The target is a bacterial plasmid stabilization protein.

Target sequence: MYKIILHKHVIKFYKKAVRDRQDRIEKAIADISENPYHGIHIKKLQGELSTMYRYRIGGVRILYEIHEEIKTVRIKVIESRGQVYK

Starting minibinder sequence: MSEEELEFLLKVFLRKLGVKDKKEVDFLAKSIVKEGGKFYGYEVKLYKKDGKYVLSFEIKDKVREAVFAFKNVKEPSIVKLEIIVEEE

The predicted pose of the binder on its target:
């Protein structure tokens, strides 16, 4: 079981989301807390971000780091998928 | 901590306990907030540590029985979930 560290901006993003997206964010954080390494929505990033993992569900992407030594996951970014850029 | 923030954190905790139905998660989280942080013998503890809010749930024997009374709740072998909310 992992401790979760998240910033207030994650909660702000959640509060602005419609209920279906809120549901997905709730599920995402629970899944990451259960097993941050493996899942159908989870991918380990490569290159400079090789200490990072990505959880993606629907139009939401969550980037996080795992600090195994202290059994802690730090949620770094939560965002809409790159819809703005295209 | 606002009531909305507490509800959010409680919903994450309920899903980790295995409550999968969105309506049930919503109902239970609101019930816990309304009942002053109790849920079938859970003590829901909110405390401030190093300028951060920490939400902690402790599972007791009677809570284990109540959790099994709700369908879709997996057997809890994990007694504690900590979520630390940092300010920017």
């Amino acid at each position: 079981m992992y401790k979760i560290i998240l910033h207030k901006h994650v909660i702000k993003f959640y509060k602005k989301a419609v209920r279906d997206r809120q549901d997905r964010i709730e599920k995402a954080i629970a899944d990451i807390s259960e097993n941050p390494y493996h899942g159908i929505h989870i991918k380990k990033l490569q290159g400079e971000l090789s200490t990072m993992y990505r959880y993606r569900i629907g139009g939401v992407r969550i980037l996080y780091e795992i600090h195994e030594e202290i059994k802690t996951v730090r949620i770094k970014v939560i965002e809409s998928r790159g819809q703005v850029y295209k | 901590m606002s009531e909305e923030e507490l509800e959010f954190l409680l919903k994450v905790f309920l899903r980790k306990l295995g409550v999968k139905d969105k309506k049930e998660v919503d109902f239970l989280a609101k019930s816990i907030v309304k009942e002053g942080g109790k849920f079938y013998g859970y003590e829901v503890k909110l405390y401030k540590k190093d300028g951060k809010y920490v939400l902690s749930f402790e599972i007791k024997d009677k809570v284990r029985e109540a959790v099994f009374a709700f369908k879709n709740v997996k057997e809890p072998s994990i007694v504690k979930l900590e979520i630390i909310v940092e300010e920017e």

All structures and binding effects described here are computed estimates that only experiments could confirm.

The first mutant combines E5V and S56V and is predicted to stabilize the complex. In the binder's first helix, Val5 keeps the packing of Glu5 against target Ile11, a suitably nonpolar partner. The salt bridge to target Lys8 passes to binder Glu87, while binder Phe8 loses contact with target Glu26. Position 56, in the second strand, has no lasting target contact, though its effect is not isolated. Both replacements enter the parent sequence.

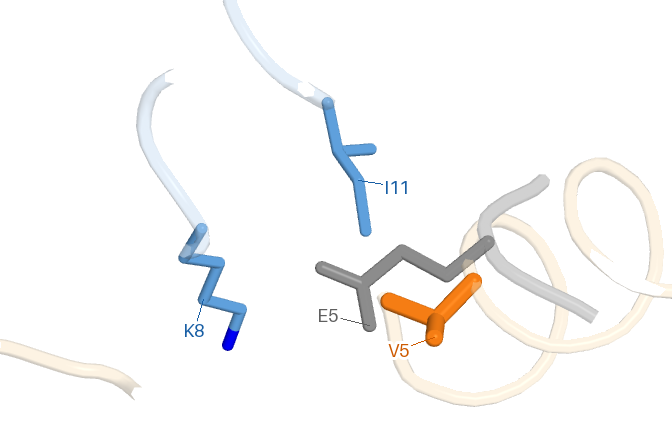
E5V beside target Lys8 and Ile11, with the old side chain in gray, the new one in orange and target residues in blue. Dashes in these pictures mark polar contacts in a single prediction; the text goes by what most predictions agree on, which may be fewer bonds.

Together, K16W, I83M and V85W are predicted to destabilize the complex. Trp16, in the first helix, trades a salt bridge with target Glu34 for a hydrogen bond. In the binder's third strand, Met83 only grazes target Ile4, and neither it nor Trp85 retains packing against target Leu6. Binder Glu86 also loses its backbone hydrogen bond to target Lys8, suggesting that the strand fits less well. The parent sequence is kept.

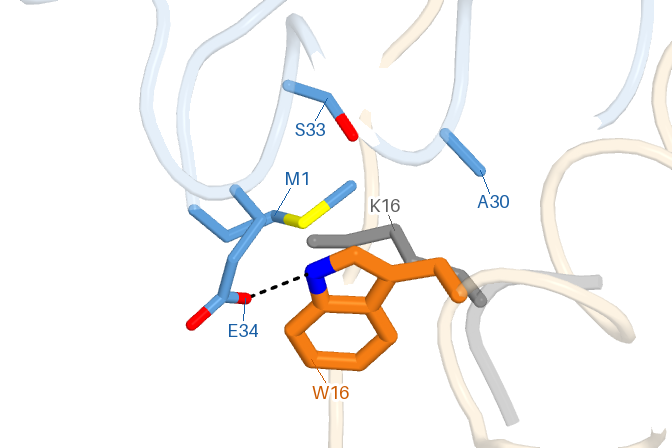
K16W with target Met1, Ala30, Ser33 and Glu34.

A mutant carrying R15Y, I83L and E86R is predicted to destabilize the complex greatly and is discarded. No reliable bound structure emerges. In the parent sequence, first-helix Arg15 pairs with target Asp23 and Glu26, and binder Glu86 pairs with target Arg74, so lost charge complementarity is a plausible cause.

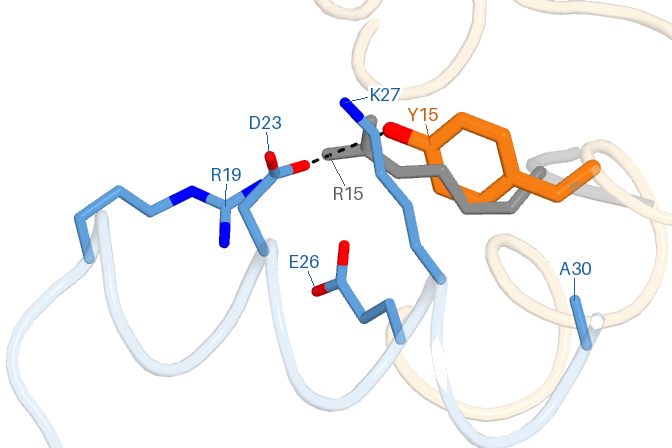
R15Y with target Arg19, Asp23, Glu26 and Lys27.

For V12F, K16A and E82L, the prediction is a large destabilization, and the parent sequence stands. The binder cannot be placed with confidence. Phenylalanine may be too bulky where binder Val12 meets target Ile29 and Ala30, but the mutant also removes the charges of binder Lys16 and Glu82, next to target Glu34 and Lys3 respectively.

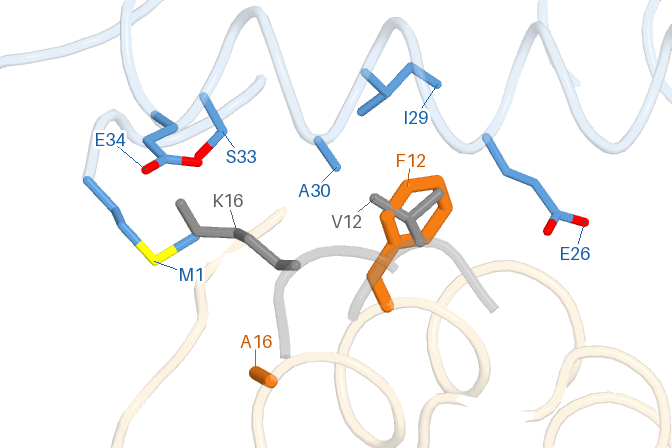
V12F and K16A with target Ile29, Ala30 and Glu34.

K16Q alone is predicted to destabilize the complex severely and is not adopted. Binder Lys16 rests against target Ala30 and forms a salt bridge with Glu34, which neutral glutamine cannot reproduce. That loss may matter in this sequence background, although there is no dependable model of the mutant complex to show it.

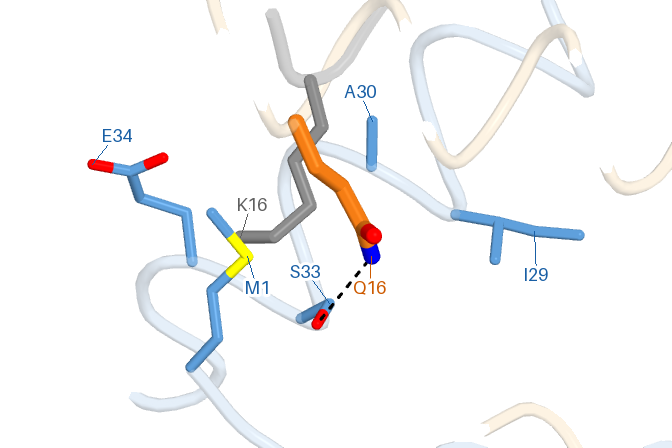
K16Q with target Met1, Ala30, Ser33 and Glu34.

Pairing V12I with K16Q also brings a large predicted destabilization, leaving the parent sequence unchanged. The binding arrangement is again uncertain. A slightly larger side chain facing target Ile29 and Ala30 apparently does not compensate for the glutamine here.

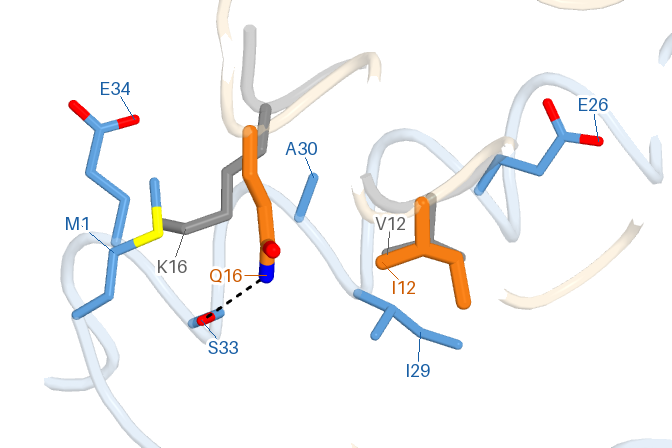
K16Q and V12I with target Ile29, Ala30, Ser33 and Glu34.

The combination of V12I, V63P and L81Q is predicted to stabilize the complex and becomes the parent sequence. In the third strand, Leu81 only brushes target Ser33, whereas Gln81 hydrogen-bonds to the backbone of target Tyr2 and lies against Ile4. Binder Ile12 keeps the contacts with target Ile29 and Ala30, and loop residue Pro63 makes no persistent contact. Binder Phe8 gains packing with target Leu6, Ile25 and Glu26. These additions seem to outweigh the losses, including salt bridges to target Lys15 and Glu34, but no single replacement can be credited.

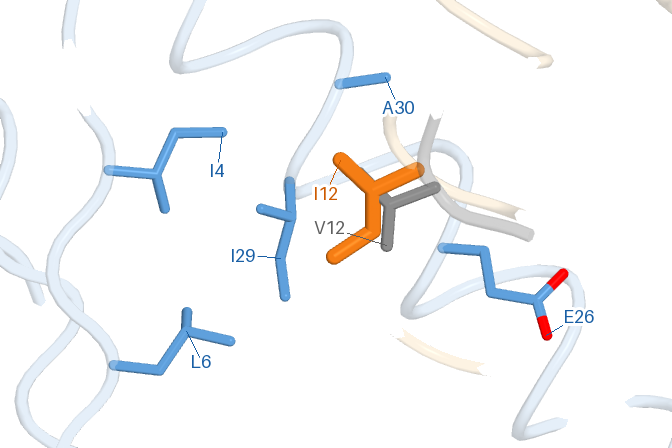
V12I with target Ile4, Leu6, Glu26, Ile29 and Ala30.

F70H, in the binder's third helix, is predicted to stabilize the complex and is carried forward. Neither phenylalanine nor histidine touches the target consistently, so the contacts do not explain the gain.

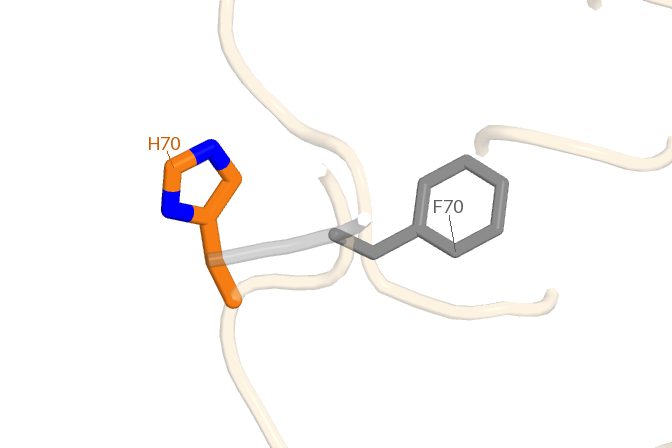
F70H with the old binder overlaid on the new pose and no target residue near enough to draw.

Introducing K16V, I78L and Q81E is predicted to destabilize the complex. Binder Val16 touches target Met1 and Ala30 but cannot make the hydrogen bond that Lys16 now donates to target Ser33. Loop residue Leu78 loses the contact with Met1, and binder Glu81 touches Met1 instead of engaging target Tyr2 and Ile4. The lost hydrogen bonds may explain the result, and none of the replacements is kept.

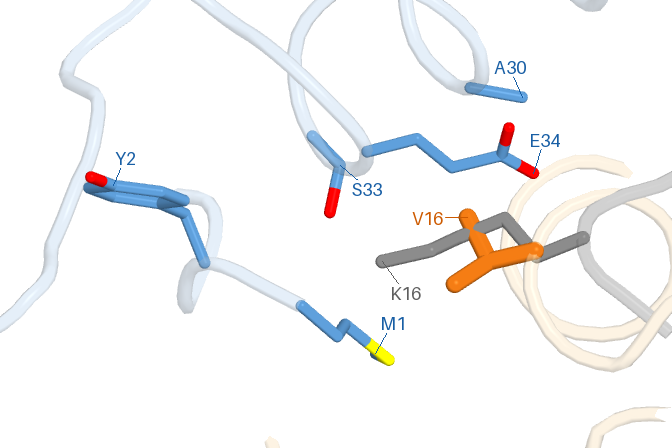
K16V with target Met1, Ala30 and Ser33.

With K16R, I84F and E86Q, the complex is predicted to be less stable, so the parent sequence remains. Binder Arg16 adds a salt bridge to target Glu34, and Phe84 keeps the backbone pairing while reaching target Lys3. However, binder Gln86 makes only a hydrogen bond to target Arg74, and binder Ile78 and Gln81 lose their packing against target Met1 and Ile4. Giving up the charge pair with Arg74 may be part of the cost.

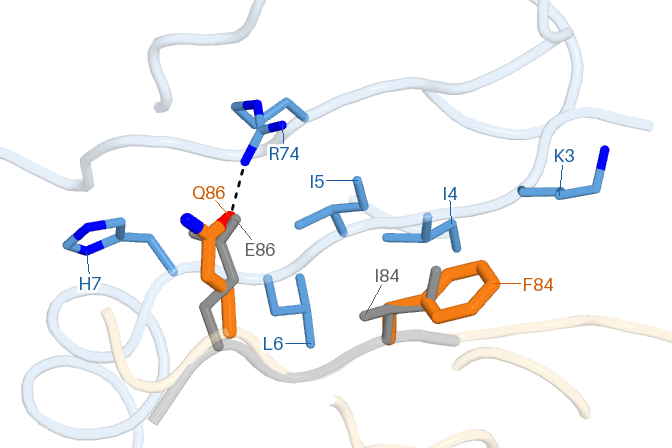
E86Q and I84F with target Lys3, Ile5, His7 and Arg74.

E4V with E86R is predicted to destabilize the complex strongly and is rejected. In the first helix, Val4 hardly reaches target Lys15, against which Glu4 packs. Binder Arg86 retains the backbone hydrogen bonds to target Leu6 and Lys8 but puts a positive charge beside Arg74. Turning attraction into repulsion is a likely cause, consistent with the other mutants that replace Glu86.

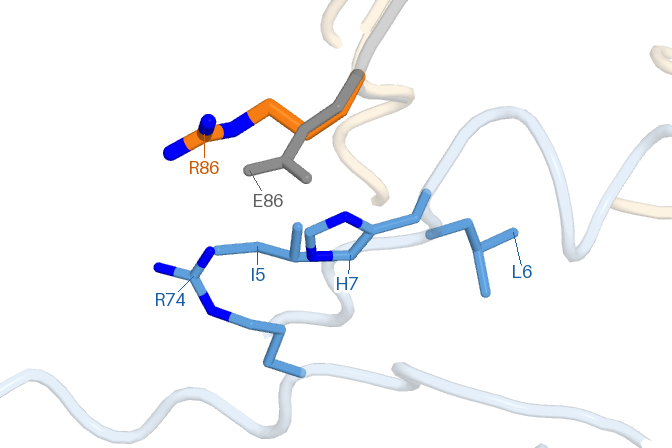
E86R with target Ile5, Leu6, His7 and Arg74.

The first-helix replacements L9G, L10I and K16Q are predicted to stabilize the complex, and all join the parent sequence. Gly9 gives up a marginal contact with target Leu6, and position 10 has no regular target contact before or after. Binder Gln16 preserves the packing against target Ala30 and the hydrogen bond to Ser33 while adding Met1. Elsewhere, binder Ile12, Asp26 and Val85 gain packing as Phe8 loses some. Glutamine may be tolerated now because Lys16 no longer pairs with target Glu34 in this background, though the accompanying replacements could also be responsible.

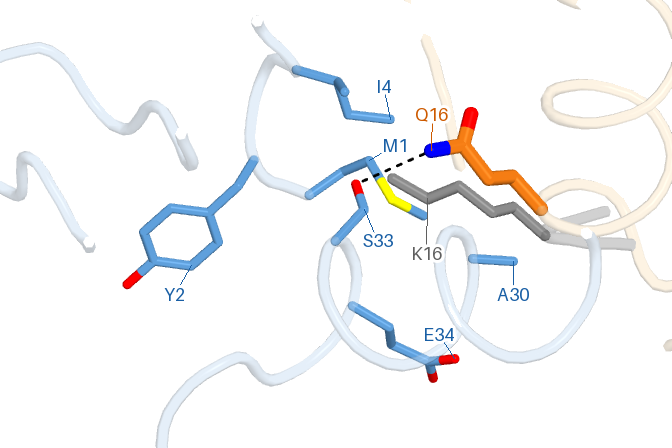
K16Q with target Met1, Tyr2, Ala30 and Ser33.

A large destabilization is predicted for K11E with R15K, and neither is retained. Binder Glu11 avoids the repulsion between Lys11 and target Arg19 but meets a like charge in target Glu26. Binder Lys15 keeps the salt bridge to Glu26 and loses the one to target Asp23, along with packing against Lys27. The broad guanidinium group of arginine appears better suited to spanning these acidic residues.

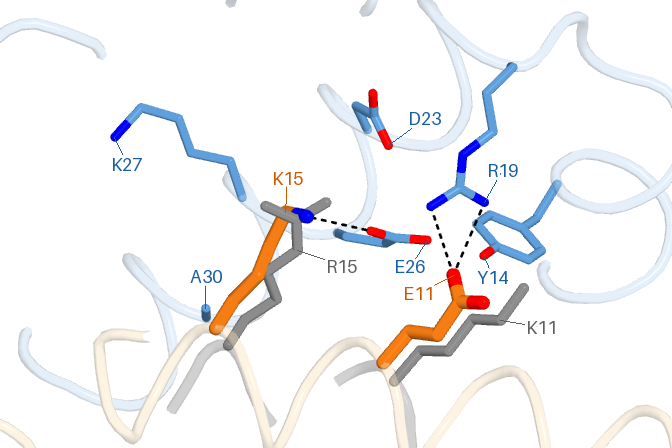
R15K and K11E with target Arg19, Asp23, Glu26 and Lys27.

The mutant with R15H and I78W is predicted to destabilize the complex and is set aside. Binder His15 still reaches target Asp23 and Glu26, but through hydrogen bonds in place of salt bridges. Trp78 contacts target Met1 as isoleucine does, while binder Val85 loses target Ile11. A mostly neutral histidine is probably a poorer match for the acidic patch.

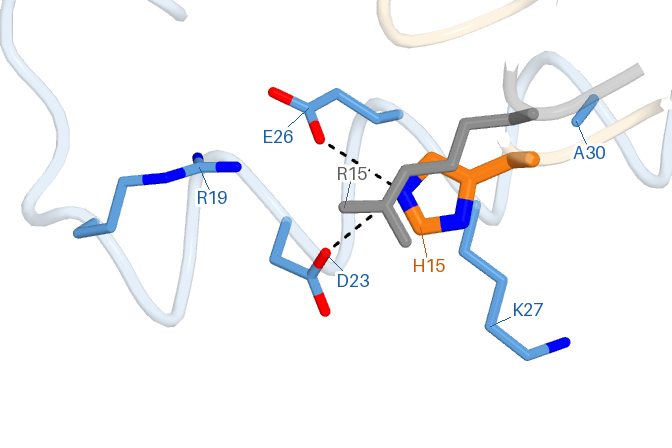
R15H with target Asp23, Glu26 and Lys27.

Combining R15E, D26S and I83V is predicted to destabilize the complex, and the parent sequence is retained. Binder Glu15 forfeits the arginine's salt bridges and sits near the like charge of target Glu26. In the binder's second helix, Ser26 loses the salt bridge to target Arg19, and Lys22 switches from target Asp20 to Glu26. Val83 still packs against target Ile4, so disrupted charge pairing is the likelier explanation.

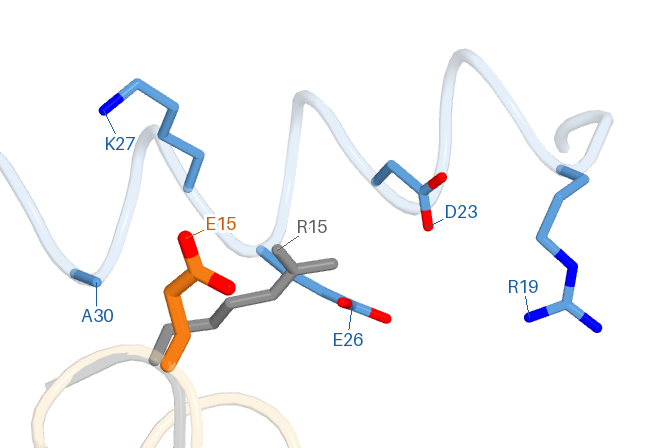
R15E with target Glu26, Lys27 and Ala30.

E4D, F8W and I84V together are predicted to destabilize the complex and are dropped. Binder Asp4 keeps the salt bridge to target Lys15 but no longer packs against it. Trp8 meets target Leu6, Ile11 and Tyr14 just as Phe8 does, Val84 preserves the strand contacts, and binder Lys74 gains a salt bridge to target Glu34. These modest changes do not clearly account for the result.

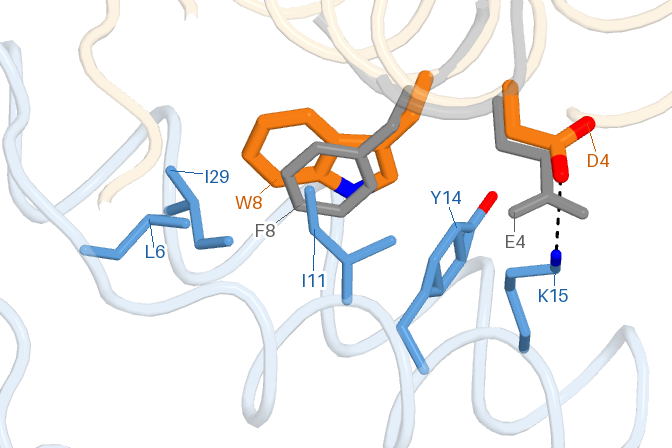
F8W and E4D with target Leu6, Ile11, Tyr14 and Lys15.

On its own, I83E is predicted to destabilize the complex greatly and is not kept. Binder Ile83 lies against target Ile4, whereas Glu83 finds no stable partner. The binder shifts, and although Phe8 gains packing, Ile12, Asp26 and Ile78 lose theirs against target Glu26, Arg19 and Met1 respectively. This nonpolar site appears to tolerate a carboxylate poorly.

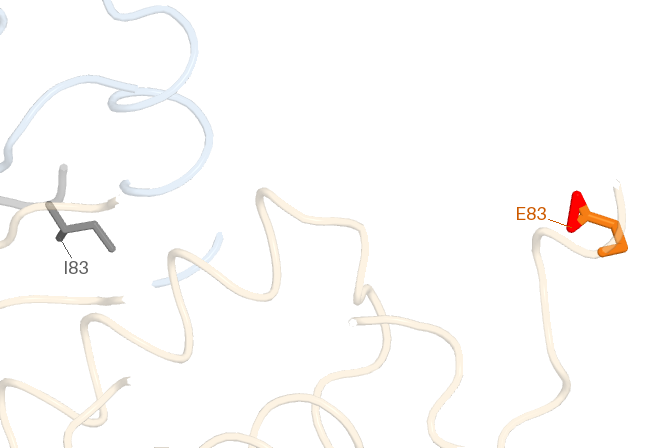
I83E with the old binder overlaid on the new pose and no target residue near enough to draw.

The best design carries E5V, L9G, L10I, V12I, K16Q, S56V, V63P, F70H and L81Q. It is predicted to form a far more stable complex than the starting design, and its interface is modelled with confidence.

Final sequence: MSEEVLEFGIKIFLRQLGVKDKKEVDFLAKSIVKEGGKFYGYEVKLYKKDGKYVLVFEIKDKPREAVFAHKNVKEPSIVKQEIIVEEE

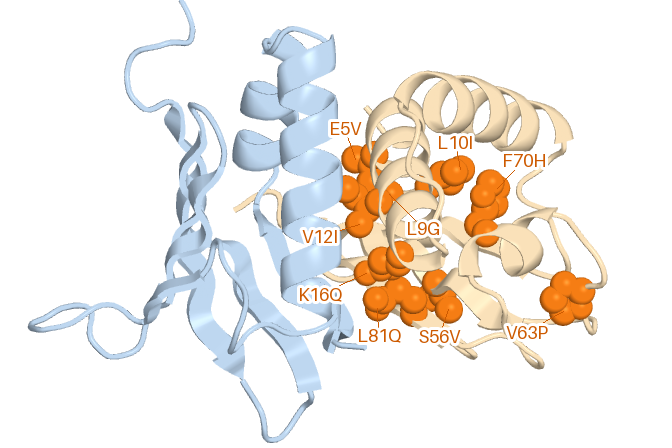
The final complex, with the target in pale blue, the binder in pale orange and side chains that differ from the start as orange spheres.

The predictions favor a binder that pairs a strand with the target's N-terminal strand and lays a helix against the neighboring helices. Binder positions 82, 84 and 86 supply backbone hydrogen bonds to target Ile4, Leu6 and Lys8. Along that strand, the preferred side chains are glutamine at 81 for the backbone of target Tyr2, branched nonpolar residues at 83 and 85, and glutamate at 86 for target Arg74. In the first helix, Val5, Phe8 and Ile12 cover nonpolar surface around target Ile11, Tyr14 and Ile29. Arginine is favored at 15 to span target Asp23 and Glu26, while binder Glu4, Lys22 and Asp26 pair with target Lys15, Asp20 and Arg19. Position 16 suits a hydrogen-bonding partner for target Ser33, with glutamine acceptable only in some backgrounds. The predictions argue against an acidic residue at 83 and, on the evidence of combined replacements, against replacing Arg15, neutralizing or reversing the charge at 86, or adding large aromatic residues at 12 and 85.